Tuning a minibinder against a secreted actinomycete protein

The starting design is a helical minibinder of 79 residues that rests mainly against the loops of its target, a secreted protein from Actinomycetes.

The target sequence, possibly a single domain of that protein: MPLGKPAAARAHPAPERLPLLLLDVDGVLNPFAARDCPEGYREHGFFPGEEPPVRLCDAHGPWLADLGREFELVWATGWEDQANTFITPVLNLPTLPVVRFPPVPFDPAEKVPAIDAFAGDRPAAWVDDAHTPEALAWARSRTAPTLLVTTDPARGLTADMIQELLCWRGSLEGTGR

The starting binder: PTKEEMIEALRKLFLEKAGEIKDPKDRKRFLDLMDEALSLLRNNGSPKRVYDILVEMPALNRLDYAEFVKVIRAVIQAN

In silico complex, binder last:
């Protein structure tokens, strides 16, 4: 077999596109399940009425900005466009691409088909508090490198998870893809 | 959609999720919480209690929380 045919797998070519980092909001950036607002978080009343306030941690902004140098950040959340309206400005992030979920608002089944279509054959990490068995099966079945980082919805995104994402990202550089 | 149509759609979704709960004791608790939340919505009861129920329903913690909040918000605003 000529050595040149799998050149992209052997040489260190410039990465064509960054791996995806798919982000949920609730349970990841918003620890809605904590009894009280955790230390370091501030409550935001984005919506009228008696809805639970949205709890956000300003320190996540710099963390996500740093990840944005190594990943293409994407909102994969039921907030859809509202993530860019309300969450993005608080965290001082640029506007992010948004995964579009099917218009079946009363079936909160899986995000998986929409995320699969969005990711295509790109390496992807997906941070969410609710990885279903279907999500686990999807991640195992993908040819492209895939990482699921499952949060506790009472704690959300932690520094250890940032390190896990960066370590995984680094492992992609060593494989060339 | 009318308030009642939205409540009925929410009820059907909750029942579908209840069917996924294997443990009968957990399923009964889920159904009891569902009945309370729907009754509050129908009777313009405390929105805070409805949202607290949503947080505590175990099957819903594995669901897209934002979608349920959107539906509940729409029902409340229809008043």
């Amino acid at each position: 077999m000529p050595l040149g045919k799998p050149a992209a797998a052997r040489a260190h070519p410039a990465p064509e596109r960054l791996p995806l980092l798919l982000l949920d909001v609730d349970g990841v950036l918003n620890p809605f399940a904590a009894r009280d607002c955790p230390e370091g978080y501030r409550e935001h009343g984005f919506f009228p009425g008696e809805e639970p306030p949205v709890r956000l941690c300003d320190a996540h902004g710099p963390w996500l900005a740093d990840l944005g140098r190594e990943f293409e950040l994407v909102w994969a959340t039921g907030w859809e466009d509202q993530a860019n309206t309300f969450i993005t400005p608080v965290l001082n992030l640029p506007t992010l691409p948004v995964v579009r979920f099917p218009p079946v608002p009363f079936d909160p089944a899986e995000k998986v088909p929409a995320i699969d279509a969005f990711a295509g054959d790109r390496p992807a990490a997906w941070v969410d508090d609710a990885h279903t068995p279907e999500a686990l099966a999807w991640a195992r079945s993908r040819t492209a490198p895939t990482l699921l980082v499952t949060t506790d919805p009472a704690r959300g995104l932690t520094a250890d998870m940032i390190q896990e994402l960066l370590c995984w990202r680094g492992s992609l550089e060593g494989t060339g893809r | 959609p009318t308030k009642e149509e939205m409540i009925e759609a929410l009820r059907k979704l909750f029942l579908e999720k209840a069917g996924e709960i294997k443990d009968p004791k957990d399923r009964k608790r889920f159904l009891d919480l569902m009945d309370e939340a729907l009754s509050l919505l129908r009777n313009n009861g405390s929105p805070k209690r409805v949202y607290d129920i949503l947080v505590e329903m175990p099957a819903l913690n594995r669901l897209d929380y934002a979608e349920f909040v959107k539906v509940i918000r729409a029902v409340i605003q229809a008043n």

The binder's helix 1 lies along target residues F106, D107 and P108, while helix 3 meets the target loop from E50 to P52. Helix 4 reaches both regions, as well as the target's D26, F32 and G78. All structures and outcomes here are computed, and none has been checked by experiment. Each trial makes one mutation in the baseline, the best binder so far.

Problem: True or false: Y51R strengthens predicted binding to the target.

Solution: False; predicted binding gets far weaker. The binder's Y51, on helix 3, lies against the target's E50, E51 and P52. Arginine might seem a natural partner for two glutamates, yet the variant has no reliable modelled position on the target. This loop probably needs the flat face of the ring more than an opposite charge.

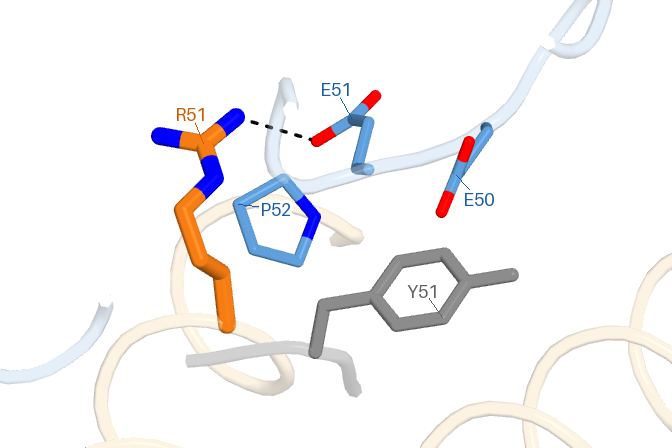
Y51R beside target residues E50, E51 and P52, with the old side chain in gray, the new one in orange and the target's residues in blue. The close-ups each come from a single predicted structure, whose polar contacts are dashed; some don't hold up in repeat predictions, and the text doesn't count them.

Problem: How does E67R alter the way the binder is predicted to recognise the target?

Solution: Predicted recognition worsens sharply. The binder's E67, on helix 4, only grazes the target's G78, and with arginine there the docking becomes uncertain. A long, positively charged side chain may be hard to accommodate so near the target's loops.

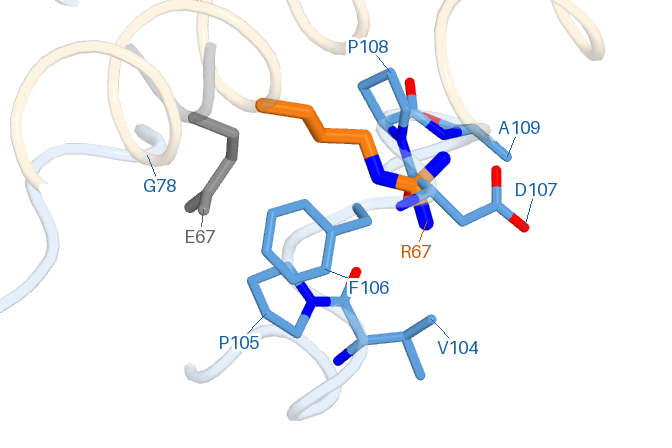
E67R laid onto the earlier design's pose, with target residues G78 and V104 through A109.

Problem: What is the expected affinity change for the L10H variant?

Solution: None to speak of. On binder helix 1, L10 has no consistent contact with the target. Histidine reaches the target's F106, and the binder's V55 now meets the target's A33, but these additions bring no clear benefit. The baseline keeps leucine.

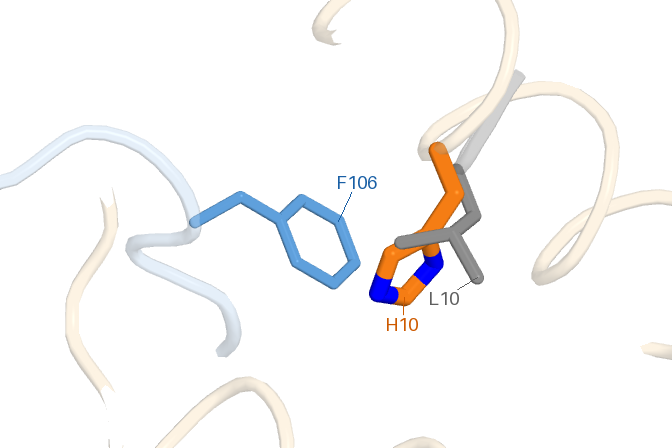
L10H near target residue F106, with the old binder laid onto the new pose.

Problem: Can the L63A variant out-bind the baseline in the prediction?

Solution: No, it is predicted to fall far short. L63 sits in a binder loop and only brushes the target's P108 and A130, yet alanine leaves no convincing bound arrangement. Such light contacts do not explain the loss. The leucine may help hold its own loop in shape.

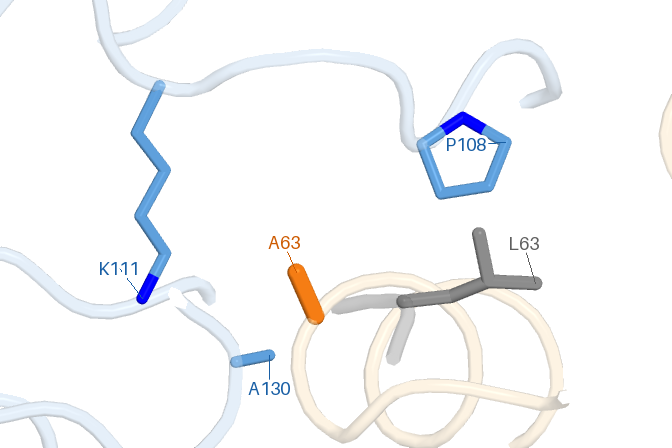
L63A laid onto the earlier design's pose, with target residues P108, K111 and A130.

Problem: Judge the A66L variant: does modelled binding to the target drop?

Solution: Yes, it drops. A66 on binder helix 4 rests on the target's G78, and leucine reaches the neighbouring W79 too. Elsewhere, binder K70 gains contact with target V104, while binder L13 loses target F106. The extra bulk may shift the binder enough to cost more than it adds.

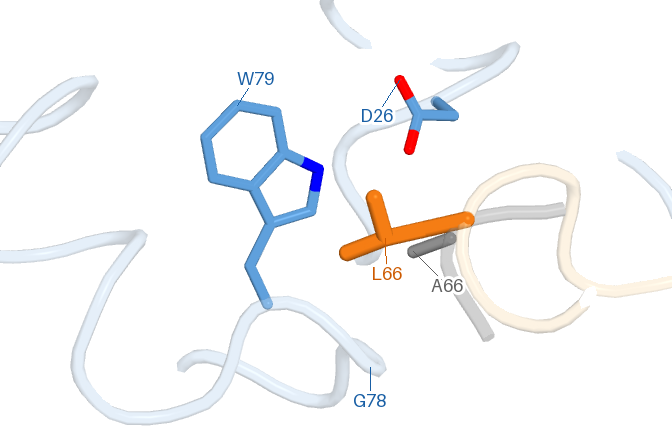
A66L with target residues D26, G78 and W79.

Problem: Is the R73L variant predicted to be worse at binding than the baseline?

Solution: Yes, far worse. R73 on binder helix 4 lies against the target's F47 and forms a salt bridge with its E51. With leucine, the binder cannot be placed reliably. Leucine is shorter and uncharged, so losing arginine's reach and its salt bridge is a likely cause.

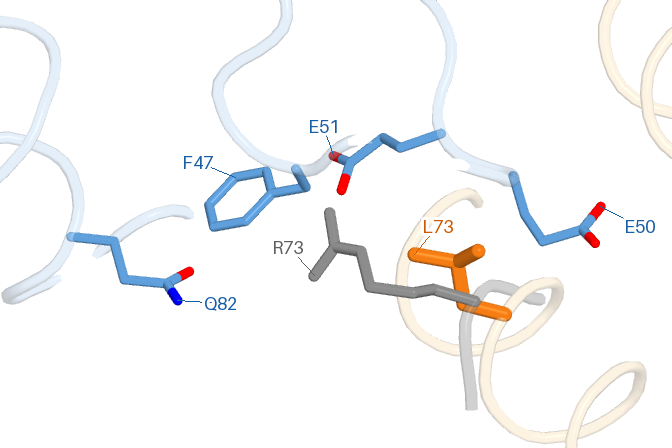
R73L with target residues F47, E50, E51 and Q82.

Problem: True or false: K17R strengthens computed binding to the target.

Solution: False; computed binding is essentially unchanged. On binder helix 1, lysine touches the target's P108, whereas arginine touches its D107. Binder R62 gains a salt bridge to target E134, and binder L13 loses target F106. These changes may roughly cancel, and lysine stays.

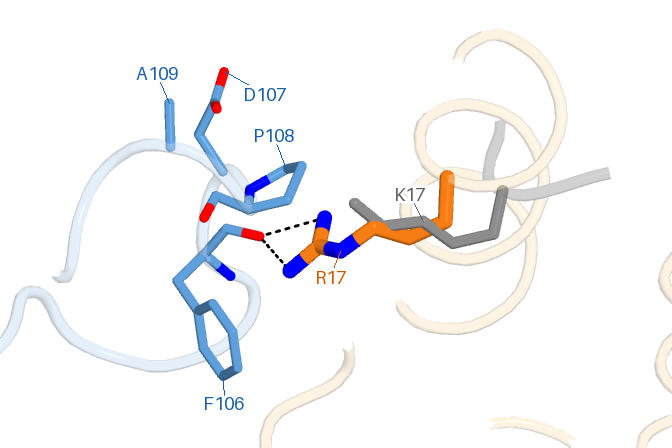
K17R with target residues F106, D107, P108 and A109.

Problem: How does K70D alter modelled recognition of the target?

Solution: Modelled recognition becomes much worse. K70 on binder helix 4 hydrogen-bonds to the backbone of the target's G78, and the aspartate variant finds no dependable fit. Lysine can donate a hydrogen bond to a backbone carbonyl, which a short, negatively charged aspartate cannot. That difference plausibly accounts for the loss.

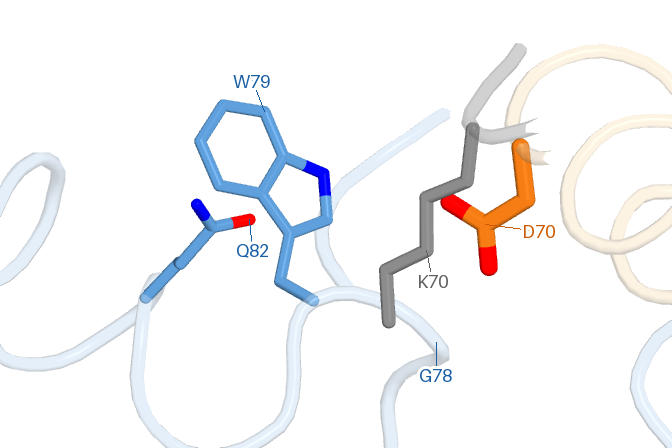
K70D laid onto the earlier design's pose, with target residues G78, W79 and Q82.

Problem: What is the expected affinity change for the E67D variant?

Solution: Next to none. Where the binder's glutamate skims target G78, the shorter aspartate sits against target F106 and hydrogen-bonds to its backbone. However, binder D64 now lies near the target's similarly charged D24, which may offset some of the gain. The starting design remains the baseline.

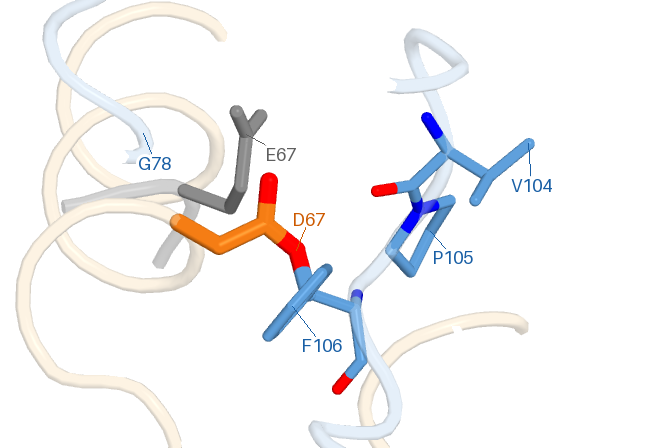
E67D with target residues G78, V104, P105 and F106.

Problem: Can the E67S variant be expected to out-bind the baseline?

Solution: Yes, and by a wide predicted margin. In place of glutamate's glancing contact with target G78, serine nestles against the target's V104 and F106 and hydrogen-bonds to the F106 backbone. Binder D64 picks up target F106 and binder F68 picks up target P105, while binder P47 draws away from target E50.

Aspartate also makes that backbone bond and also brings binder D64 near target D24, so neither feature explains the difference. With glutamate, arginine and aspartate all doing less well, the site appears to prefer a small, uncharged side chain. E67S joins the baseline.

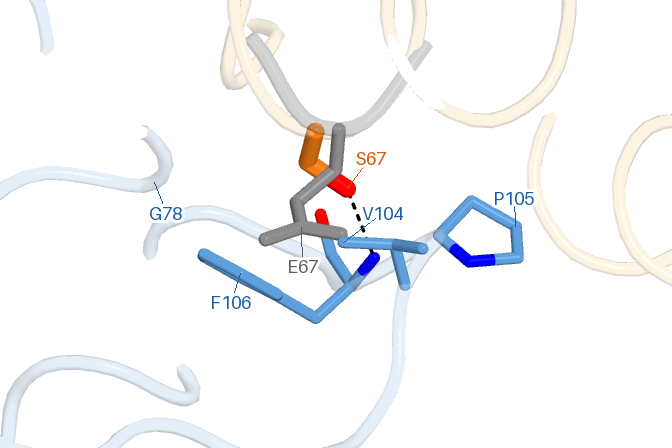
E67S with target residues G78, V104, P105 and F106.

Problem: Judge the D64V variant: does predicted binding drop?

Solution: Yes, it does. The binder's loop residue D64 is close to the target's negative D24, but it also touches target F106 and P108 and forms a salt bridge with target K111. Valine keeps no lasting contact, and binder F68 loses target P105. The aspartate's favorable contacts seem to outweigh the repulsion.

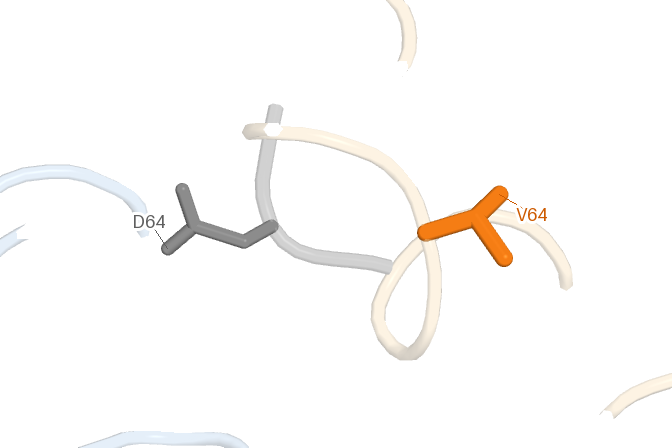
D64V with the old binder laid onto the new pose and no target residue close enough to be drawn.

Problem: Is the A59G variant expected to bind worse than the baseline?

Solution: Yes, much worse. A59 on binder helix 3 has no regular partner on the target, yet glycine leaves the complex poorly defined. Contacts offer no explanation. Glycine makes a backbone more flexible and may unsettle the helix.

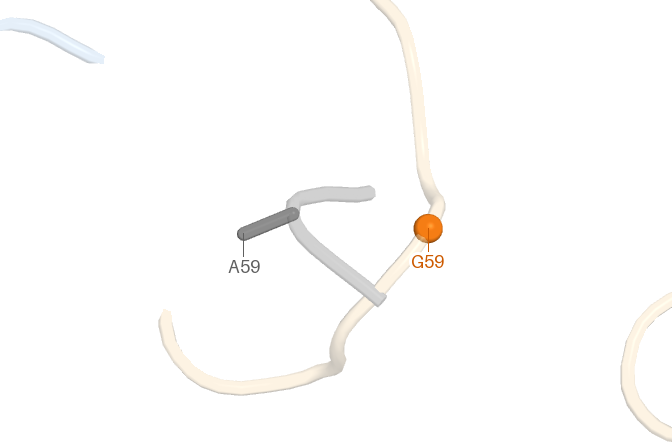
A59G laid onto the earlier design's pose, with no target residue close enough to be drawn.

Problem: True or false: E16K strengthens predicted binding to the target.

Solution: True, predicted binding improves. E16 on binder helix 1 makes no steady contact in the baseline, though in the starting design it lies near the target's D107, another negative side chain. Lysine reverses the charge and forms a salt bridge with that aspartate, the likely source of the gain. The baseline now carries E67S and E16K.

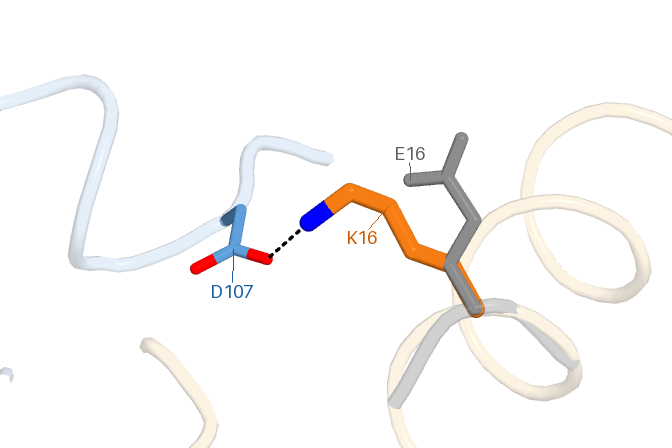
E16K with target residue D107.

Problem: How does P47V alter the binder's computed recognition of the target?

Solution: Computed recognition worsens. P47 on binder helix 3 has only a faint contact with target E50, and valine makes a fuller one, so the contacts do not account for the decline. Proline's rigidity may help shape the start of the helix.

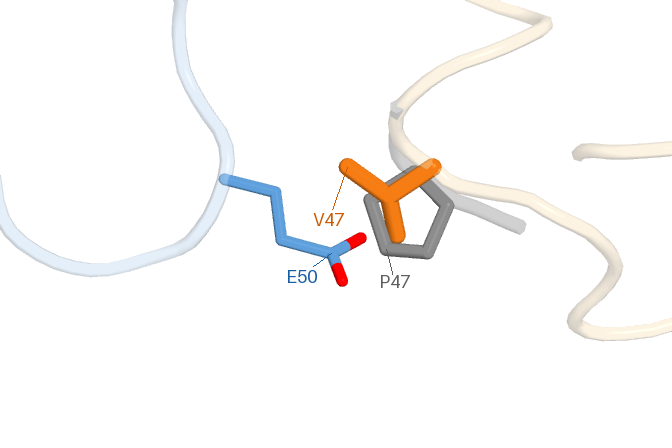
P47V with target residue E50.

Problem: What is the expected affinity change for the A9F variant?

Solution: A large decrease. At this spot on binder helix 1, alanine and phenylalanine both touch the target's P105. With the ring present, however, binder L10 loses target P105 and binder L13 loses target F106. The larger side chain probably props the helix away from the loop.

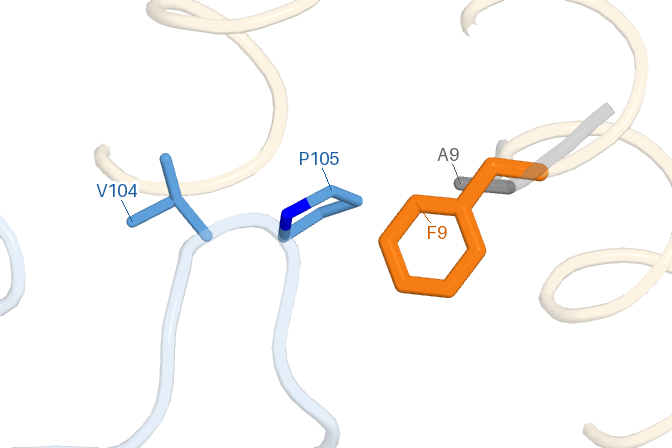
A9F with target residues V104 and P105.

Problem: Can the L13Y variant out-bind the baseline in the modelled complex?

Solution: No, its predicted binding is far weaker. L13 on binder helix 1 spans the target's P105, F106 and D107. Tyrosine keeps the latter two and adds a hydrogen bond to D107, but binder K16 loses its salt bridge to that residue. Binder A9 also parts from target P105, and binder P58 from target F32. The new bond seems a poor trade for the disturbed fit.

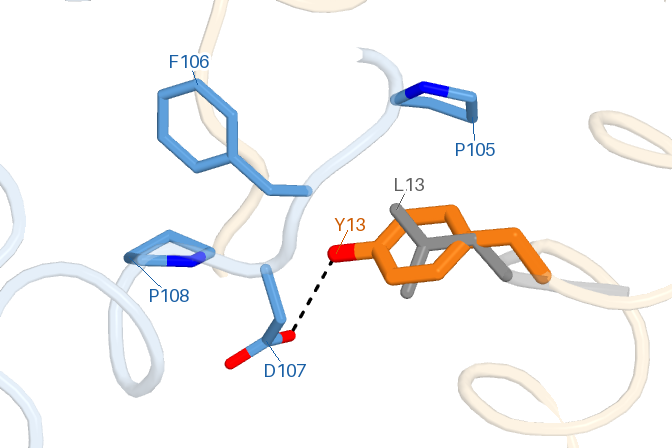
L13Y with target residues P105, F106, D107 and P108.

Problem: Judge the F68V variant: does predicted binding to the target drop?

Solution: No, it climbs. F68 on binder helix 4 leans on the target's P105. Valine has no persistent target contact, but binder A66 now reaches target W79. A smaller side chain may let the helix settle better, although the contacts explain this only in part. F68V is carried forward.

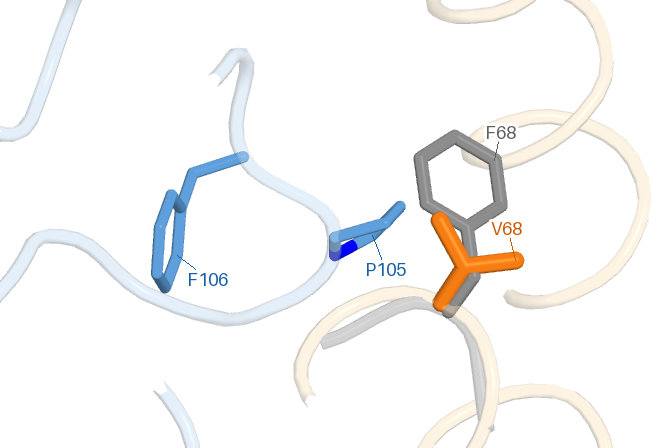
F68V with target residues P105 and F106.

The best design overall combines E16K, E67S and F68V. Its interface is modelled with confidence, and it is predicted to bind far better than the starting design.

Its sequence: PTKEEMIEALRKLFLKKAGEIKDPKDRKRFLDLMDEALSLLRNNGSPKRVYDILVEMPALNRLDYASVVKVIRAVIQAN

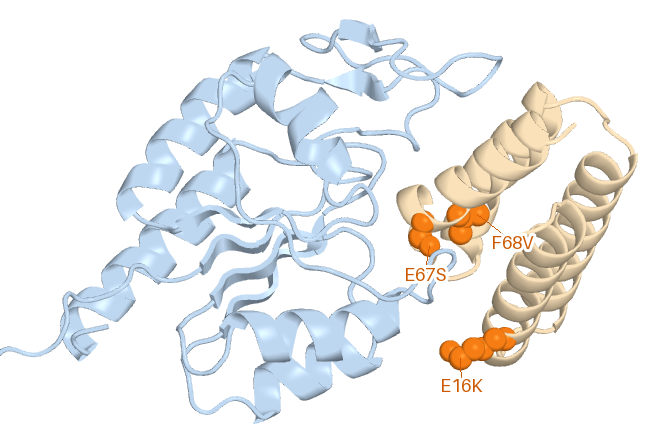
The whole final complex, with the target in pale blue, the binder in pale orange and the side chains changed by E16K, E67S and F68V as orange spheres.

The predictions favor a binder that fits closely around the target loop from V104 to D107. That means a small, neutral hydrogen-bonding side chain at binder position 67, a positive one at 16 to pair with target D107, and modest nonpolar ones at 9, 13, 66 and 68. Elsewhere on the binder, they favor the ring of Y51 against target E50 to P52, D64 paired with target K111, K70 bonded to the backbone of target G78 and W79, and R73 spanning target F47 and E51.

The same predictions argue against extra bulk at binder positions 9, 13 and 66, a charge at 67 and an acidic residue at 70. They also favor keeping the binder's P47, A59 and L63, which touch the target little but may hold the contacting residues in place.